The target is a DUF2282 domain-containing protein from Acinetobacter, or possibly one domain of it: MKRLFALGFLCVLPILTFAGNKEVKPKLDLNQCKEILGAAIFNGVLEEVCGFNGGVKESLKEIYEKGQCRYTVPQSTVDTLAKDVLEDSRMRYKAFGEKAFCDANLKGYTDLMD

The starting binder is a nanobody, with this sequence: EVQLVESGGGLVQPGGSLRLSCAASGRTSSISMVGWFRQAPGKGRELVASISRSSGRTYYPDSVEGRFTISRDNAKRMVYLQMNSLRAEDTAVYYCAADTSTRFSEDWDYWGQGTQVTVSS

Co-folded model of the target and the binder:
């Protein structure tokens, strides 16, 4: 998750163009889209539960949309991934408590703000 | 309402094994997660294993990982804790707990009365 922004998105910046409106956003593959989606859901949990306010969830959602992931990821996969991430997050939260859960994830969250 | 009853506690030698059982009754379909806790004399309760009802996903703290295994049998409404390579410091009252919430909370809604595990040579 933490290398999501550095590799796939920037490497596709030479954007193809066609007829009249010659700019096309780069399309991310299924694995990249799933990684972005999972990261967006998890960092959204951190924002809601820990009060982190760096806009990381929204930034990841924007990359998801610009990468055309809505056309790549089946809705059933979206639903399953969301359920899995939320369940894992809740289990970790209950195991560690809020303070330890939030402390353990602060660095990863702030690394994604850049 | 959910009721939980633990069984399987007892006296065991260091290095031995013991299997705890947690029998659930009542509105068991409302359970989202089951956990095993332990409480040694003079200490607070600590989570040693948990399992999701829907996915079967498990969690263990470092102190017991590799030695304890939580599992469930949905048809029998049972959750088990297999404890291997037991040590003196595993001596405690073991409690089964159930959570019926899907929200982020540290609380568990239902608790059994506990079963004693004693590891002594």
């Amino acid at each position: 998750m933490k290398r999501l922004f550095a590799l796939g998105f920037l490497c596709v910046l030479p954007i193809l163009t066609f007829a009249g409106n010659k700019e096309v956003k780069p399309k991310l593959d299924l694995n990249q889209c799933k990684e972005i989606l999972g990261a967006a859901i998890f960092n959204g949990v951190l924002e809601e539960v820990c009060g982190f306010n760096g806009g990381v969830k929204e930034s990841l959602k924007e990359i998801y949309e610009k990468g055309q992931c809505r056309y790549t990821v089946p809705q059933s996969t979206v639903d399953t991934l969301a359920k899995d991430v939320l369940e894992d997050s809740r289990m970790r939260y209950k195991a560690f408590g809020e303070k330890a859960f939030c402390d353990a994830n602060l660095k990863g969250y702030t690394d994604l703000m850049d | 309402e959910v009721q939980l009853v633990e069984s399987g506690g007892g006296l065991v030698q260091p290095g031995g094994s013991l299997r705890l059982s947690c029998a659930a009754s009542g509105r068991t379909s409302s359970i989202s997660m089951v956990g095993w806790f332990r409480q040694a004399p003079g200490k607070g309760r600590e989570l040693v294993a948990s399992i999701s009802r829907s996915s079967g996903r498990t969690y263990y703290p470092d102190s017991v990982e590799g030695r304890f295994t939580i599992s469930r049998d949905n048809a029998k409404r049972m959750v088990y804790l297999q404890m291997n390579s037991l040590r003196a410091e595993d001596t405690a009252v073991y409690y089964c707990a159930a959570d019926t919430s899907t929200r982020f909370s540290e609380d568990w809604d239902y608790w059994g009365q506990g079963t004693q595990v004693t590891v002594s040579s």

The site was mostly helical. Target residues V45 and V49 lay beside a stretch running from K83 to F96, which mixed charged side chains (E87, D88, R90, K94) with greasy ones (M91, Y93, A95, F96) and led into a loop at G97. Residues are numbered sequentially along each chain, not by an antibody scheme. All structures and binding effects here were computed rather than measured, and they may be mistaken.

In the starting design, the nanobody's CDR2 loop faced the target's acidic E87 and D88, while CDR3 reached V45, V49, R90, Y93 and K94. CDR1 and framework residue L47 also touched the site. This design served as the first lead.

Round 1 replaced W with Y at position 108, in CDR3, and compared with the current lead it was predicted to produce equivalent binding. The tryptophan had rested against target K94, and the tyrosine did the same. A lysine has a long hydrocarbon stem that can lie along an aromatic ring, and either ring apparently served. The lead kept W108.

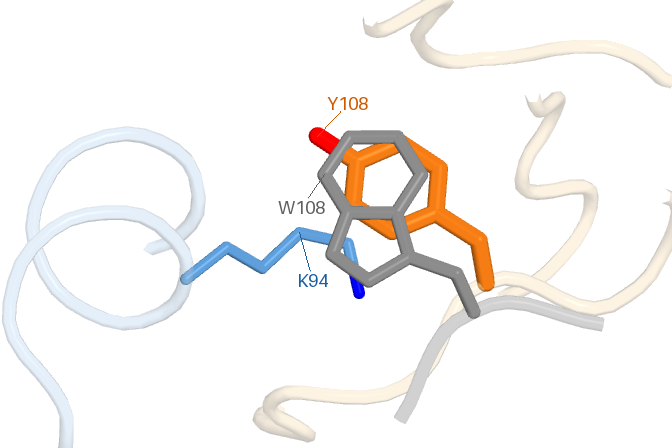
W to Y at position 108 beside target K94, with the old side chain in gray, the new one in orange and target residues in blue. Here and below, any dashes link polar atoms that lie close in one sampled model; a bond that most other predictions lack is treated as absent in the text.

In round 2, D to N at position 107 made for an essentially unchanged binder in the prediction. Both residues hydrogen-bonded to target K94 through their backbone. A main-chain bond can survive a change of side chain, which probably explains why removing a negative charge near a lysine mattered so little. The replacement was not kept.

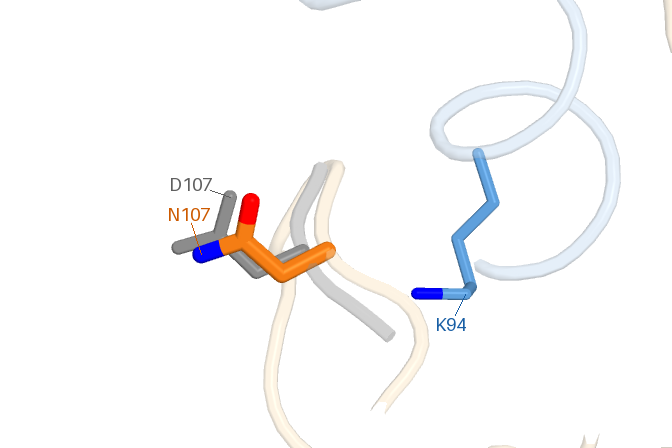
D to N at position 107, with target K94.

Round 3 introduced S to K at position 50, S to P at position 55 and S to G at position 105, and the predicted affinity was severely compromised. In the lead, CDR2 residue S50 had grazed target M91, S55 had hydrogen-bonded to E87, and the backbone of CDR3 residue S105 had bonded to K94. The variant could not be placed reliably on the target, so there were no new contacts to read. Lysine adds charge, proline restricts a loop and glycine loosens one, and any of these might have contributed. All were discarded.

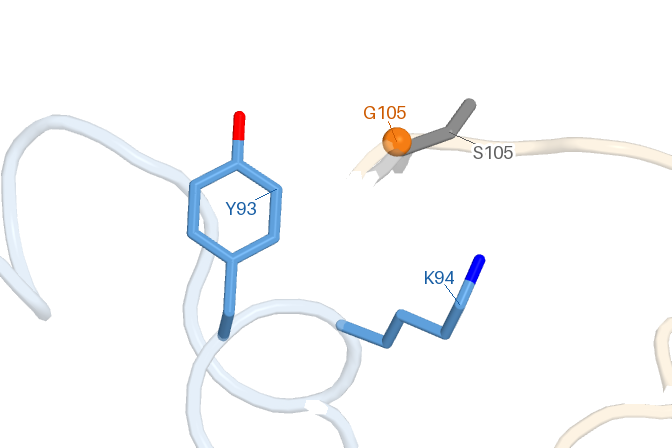
S to G at position 105, with target Y93 and K94.

Round 4 combined Y to R at position 59 with F to Q at position 104, and was predicted to produce far looser binding than the current lead. Binder Y59, in CDR2, had lain against target A95 and F96. F104, in CDR3, had nestled among V45, V49, S89, R90 and Y93. No trustworthy pose emerged for the variant. Trading aromatic rings for polar side chains plausibly spoiled these largely nonpolar contacts, though the two effects could not be separated. The lead stood.

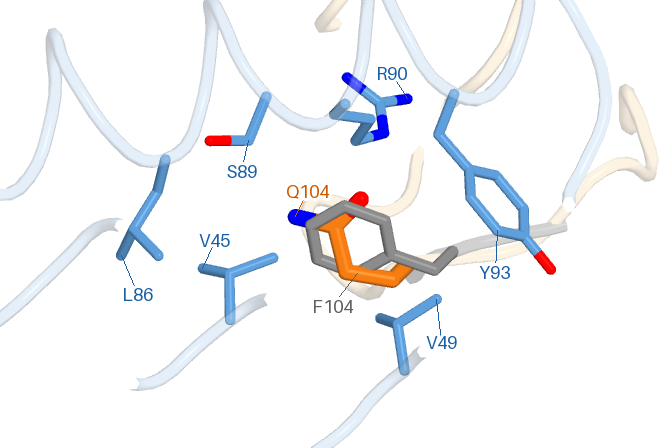
F to Q at position 104, among target V45, V49, L86, S89, R90 and Y93.

In round 5, S to T at position 54, R to K at position 103 and F to I at position 104 made for a much worse binder as modelled. T54 did not maintain the serine's hydrogen bond to target E87, and K103, like the arginine before it, only brushed the target. I104 still reached V45, V49, R90 and Y93 but no longer S89, and binder M33 lost its contact with K94. A branched isoleucine may fill this hollow less well than a flat ring, but the lost hydrogen bond could also have mattered. None was retained.

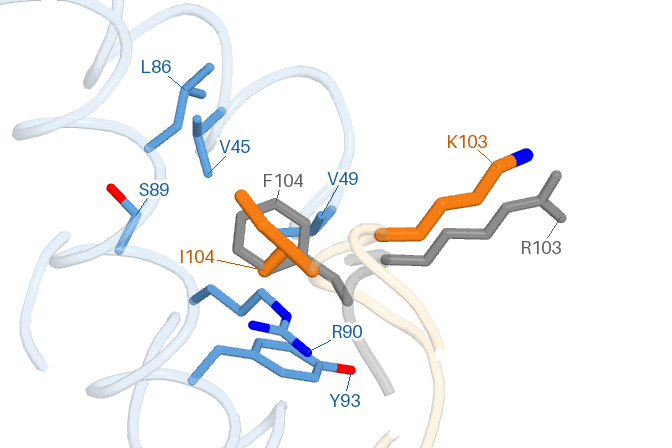
F to I at position 104 and R to K at position 103, with target V45, V49, L86, S89, R90 and Y93.

Round 6 brought in S to N at position 55 and D to Q at position 107, and the computed affinity was conserved. N55 gave up the hydrogen bond to target E87 and only skimmed D84, while Q107 preserved the backbone bond to K94. The bond from S55 therefore seemed dispensable in this setting. The lead did not change.

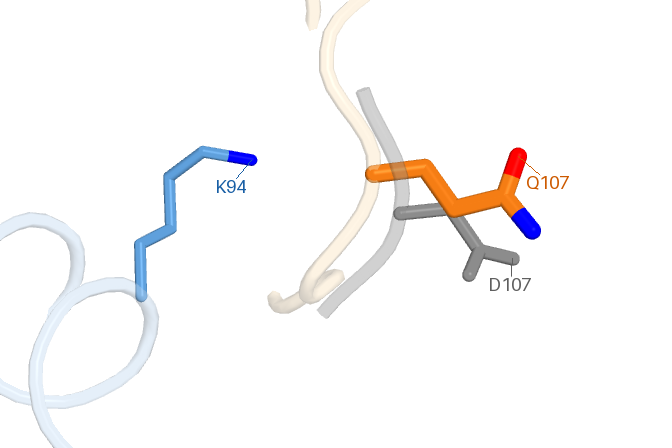
D to Q at position 107, with target K94.

Round 7 paired S to F at position 52 with F to R at position 104, and the expected binding was far looser than that of the current lead. Binder S52 had sat against target E87 and hydrogen-bonded to it, which a bulky phenylalanine side chain cannot do. Arginine at 104 would bring a positive charge toward the target's valines and its own R90. These remain inferences, because the variant had no dependable pose. Both replacements were dropped.

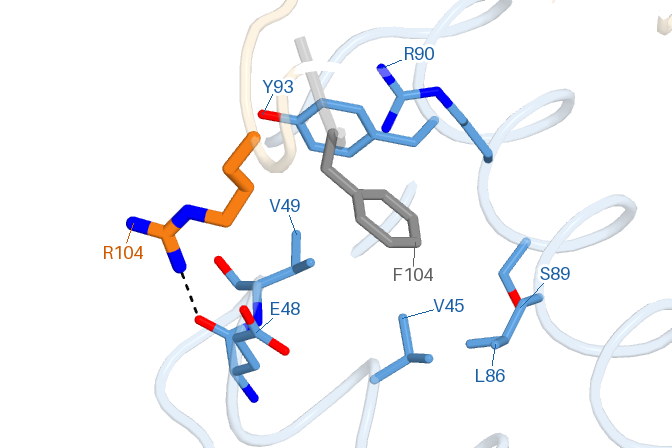
F to R at position 104, with target V45, E48, V49, R90 and Y93 among the surrounding residues.

In round 8, S to R at position 50 alone made for a much worse predicted binder. The serine had made only glancing contact with target M91, yet with arginine no convincing complex was found. A long, charged side chain probably could not be accommodated against this nonpolar patch, and the lysine of round 3 may have met the same difficulty. The lead kept its serine.

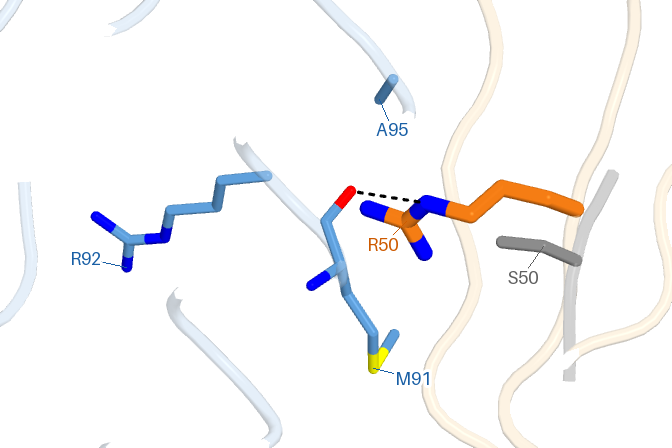
S to R at position 50, near target M91, R92 and A95.

Round 9 introduced S to M at position 50 and S to T at position 52, and the predicted affinity improved. Where S50 had hardly reached the target, M50 lay against M91, K94 and A95. Methionine is flexible and uncharged, so it could plausibly fill space that serine left empty without burying a charge. T52 lost the hydrogen bond to E87 but stayed against that residue and added contact with M91.

Elsewhere, the backbone of binder S55 gained a bond to E87, while R57 came close to the like-charged target R92. The gain belonged to the pair of replacements, and this design became the current lead.

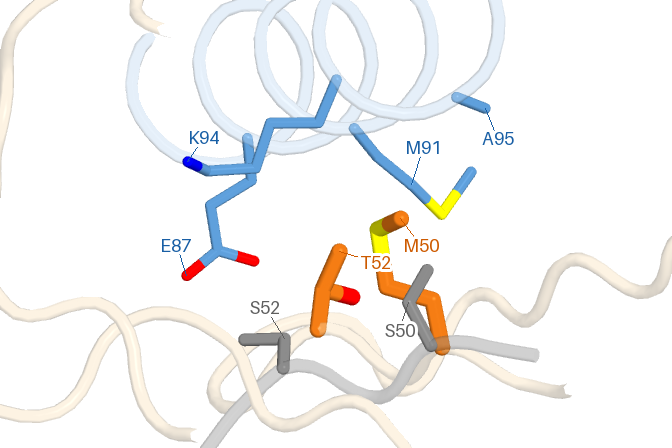
S to M at position 50 and S to T at position 52, with target E87, M91, K94 and A95.

Round 10 tested S to N at position 54, which was predicted to produce binding equivalent to the current lead's. S54 had touched target K83 and bonded to E87 through its backbone. N54 kept that bond and added a further hydrogen bond and packing with E87, but it left K83, and binder E106 lost contact with Y93. The gains and losses may have cancelled. S54 stayed.

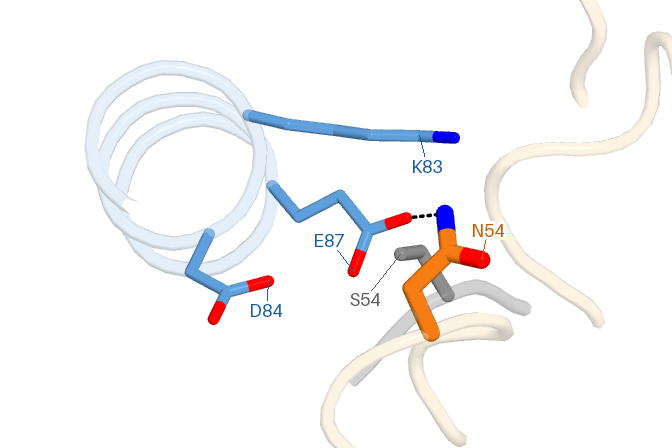
S to N at position 54, with target K83, D84 and E87.

In round 11, S to D at position 32, R to D at position 103 and E to Q at position 106 made for a better binder in the prediction. In CDR1, S32 had by now only a faint contact with target E87. D32 formed a salt bridge with R90, although it also sat near the negative E87. Position 103 still scarcely touched R90, but its charge now complemented that arginine. E106 had rested on Y93 and G97, whereas Q106 rested on K94 and G97 and hydrogen-bonded to the K94 backbone.

In addition, binder S54 gained a bond to K83 and T102 met R90, while Y59 lost a contact with M91. Better charge matching around R90 was a reasonable explanation, but no replacement was tested alone. All three passed into the new lead.

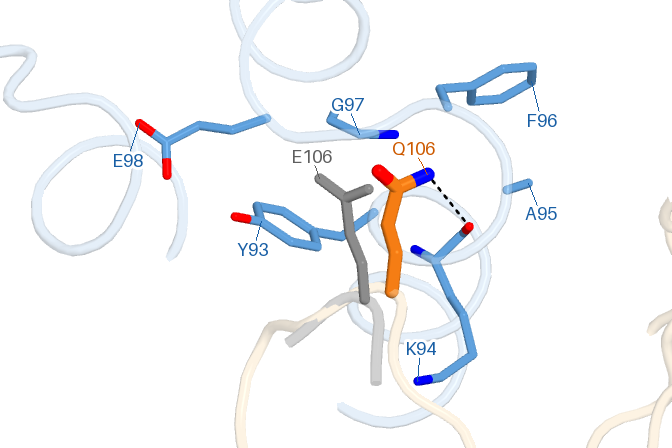
E to Q at position 106, beside the target stretch from Y93 to E98.

Round 12 introduced D to L at position 107, and the modelled affinity was conserved. The leucine made no lasting contact, so the backbone bond from this position to target K94 disappeared, but the backbone of binder S101 formed one instead. Y59 regained M91, while T102 slipped off R90 and W108 off K94. With asparagine, glutamine and leucine all tolerated, the side chain at 107 appeared to matter little. D107 was retained.

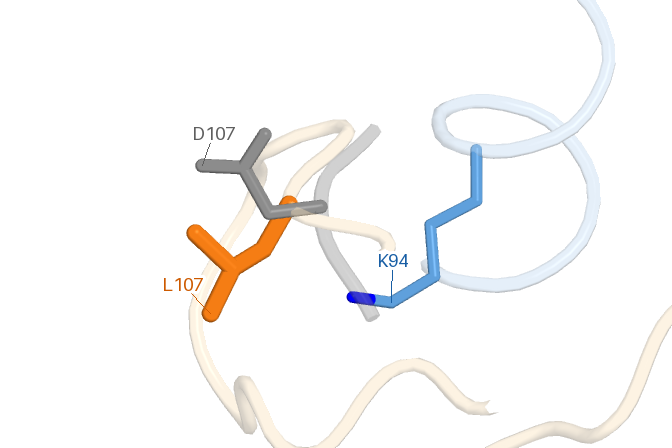
D to L at position 107, with target K94.

Round 13 replaced T with W at position 102, in CDR3, and compared with the current lead it was predicted to produce tighter binding. Both residues lay against target R90, so the partner was unchanged. A broad indole ring can cover more of an arginine than threonine can, and it may also attract the positive charge through a cation–π interaction. This replacement was tested alone, so the gain was its own, and it joined the lead.

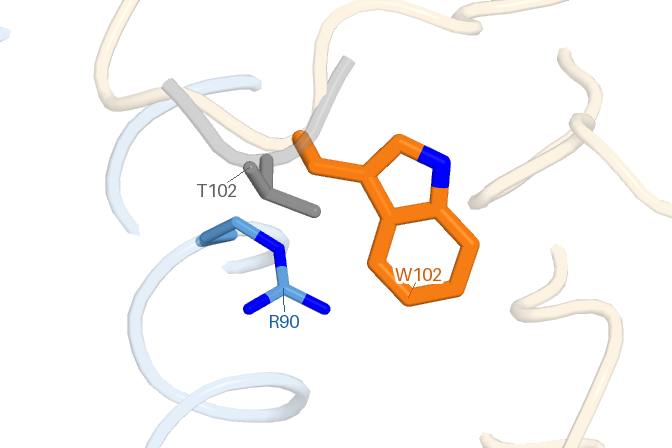
T to W at position 102, with target R90.

In round 14, M to W at position 50 made for a far worse binder by prediction. The methionine had fitted against target M91, K94 and A95, but the tryptophan variant yielded no reliable pose. Nonpolar character was evidently not enough, and the large, rigid ring was probably too much for the space. M50 remained.

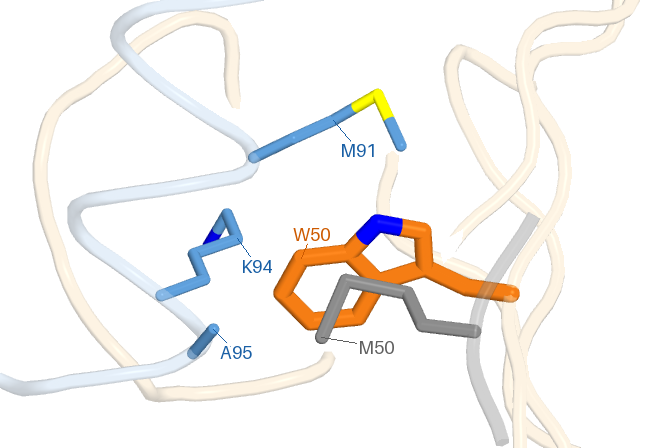
M to W at position 50, with target M91, K94 and A95.

Round 15 introduced T to L at position 52, S to L at position 54 and F to Y at position 104, and the predicted affinity was badly compromised. L52 still touched target E87 and M91, but L54 lost the hydrogen bond to K83 and found no stable partner. Y104 kept the phenylalanine's contacts and added a hydrogen bond to S89. Binder R57 gained salt bridges to D84 and E87, and D32 moved away from E87, while M33 lost R90 and M91.

Much of this looked favorable, so the contacts did not readily explain so large a drop. The lead was left as it was.

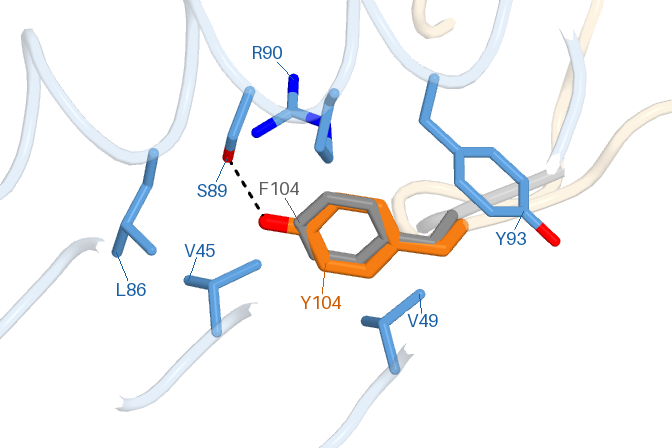
F to Y at position 104, among target V45, V49, L86, S89, R90 and Y93.

Round 16 combined T to S at position 52, D to M at position 99 and S to R at position 105, and the computed binding was far looser than the current lead's. S52 recovered its hydrogen bond to target E87 but gave up M91. In CDR3, M99 still touched K94 but could not form the aspartate's salt bridge. R105 lost the backbone bond to K94, instead bonding to the V49 backbone, resting on Y93 and pairing with E98.

Binder M33 also lost R90 and K94, and D32 again drew away from E87. The weakened hold on K94 was a plausible cause of the drop, though not an isolated one. These replacements were set aside.

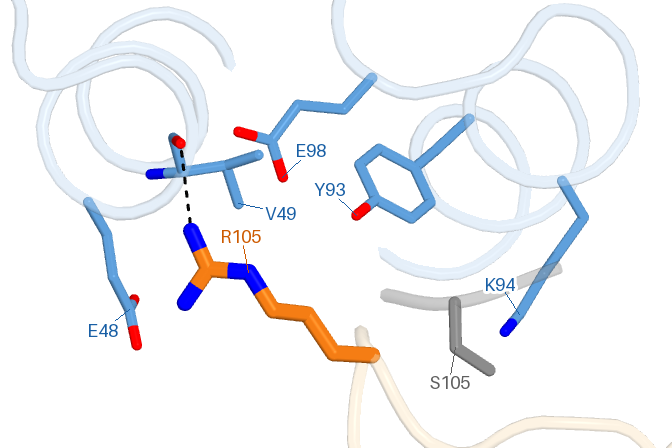
S to R at position 105, with target E48, V49, Y93, K94 and E98.

In round 17, Y to K at position 59, W to Q at position 102 and F to L at position 104 made for a much worse predicted binder. K59 kept target M91 but left A95 and F96 for the like-charged R92. Q102 still touched R90, though without a ring to lay over it. L104 held V49, R90 and Y93 but lost V45 and S89. Each replacement removed an aromatic surface, and the loss may have been shared among them. None was carried forward.

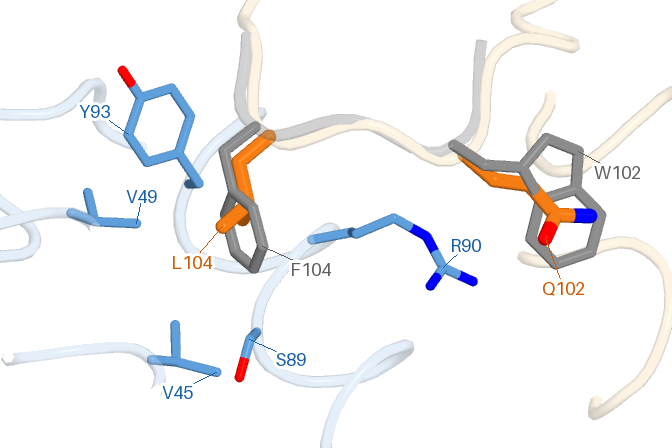
F to L at position 104 and W to Q at position 102, with target V45, V49, S89, R90 and Y93.

The best design overall was therefore the lead from round 13: EVQLVESGGGLVQPGGSLRLSCAASGRTSSIDMVGWFRQAPGKGRELVAMITRSSGRTYYPDSVEGRFTISRDNAKRMVYLQMNSLRAEDTAVYYCAADTSWDFSQDWDYWGQGTQVTVSS

It carried D32, M50, T52, W102, D103 and Q106. It was predicted to bind far better than the starting nanobody, and its interface was modelled with confidence.

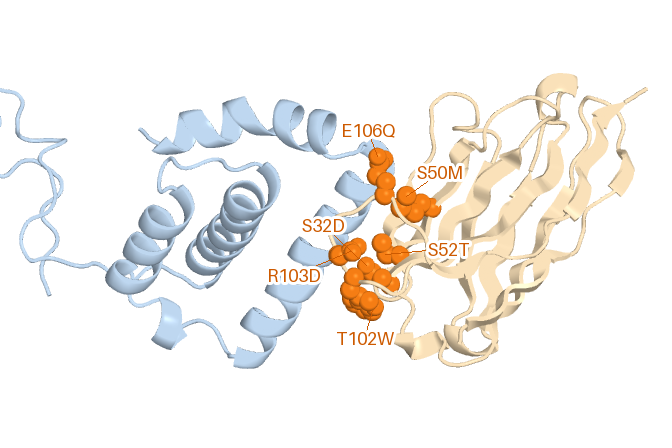
The whole final complex, with the target in pale blue, the binder in pale orange and the side chains that differ from the start as orange spheres.

For this target, the predictions favored close nonpolar packing supported by well-placed charges. Binder F104 occupied the hollow around target V45, V49 and Y93, and Y59 covered M91, A95 and F96. Every design that altered either fared far worse, although always with other replacements present. Against M91 and A95, the preferred combination was a flexible, uncharged methionine at 50 with a small threonine at 52.

Around target R90, the predictions favored a broad aromatic ring at 102 and, as a group, acidic residues at 32 and 103 with glutamine at 106. Target K94 was held by binder D99 and the CDR3 backbone, D88 paired with R57, and small polar residues at 54 and 55 suited K83 and E87. Position 107 was permissive, and 108 accepted either aromatic ring tried. The changes to avoid, by these predictions, were a positive charge or a bulky ring at 50, and combinations that stripped the interface of its aromatic side chains or gave up the salt bridge to K94.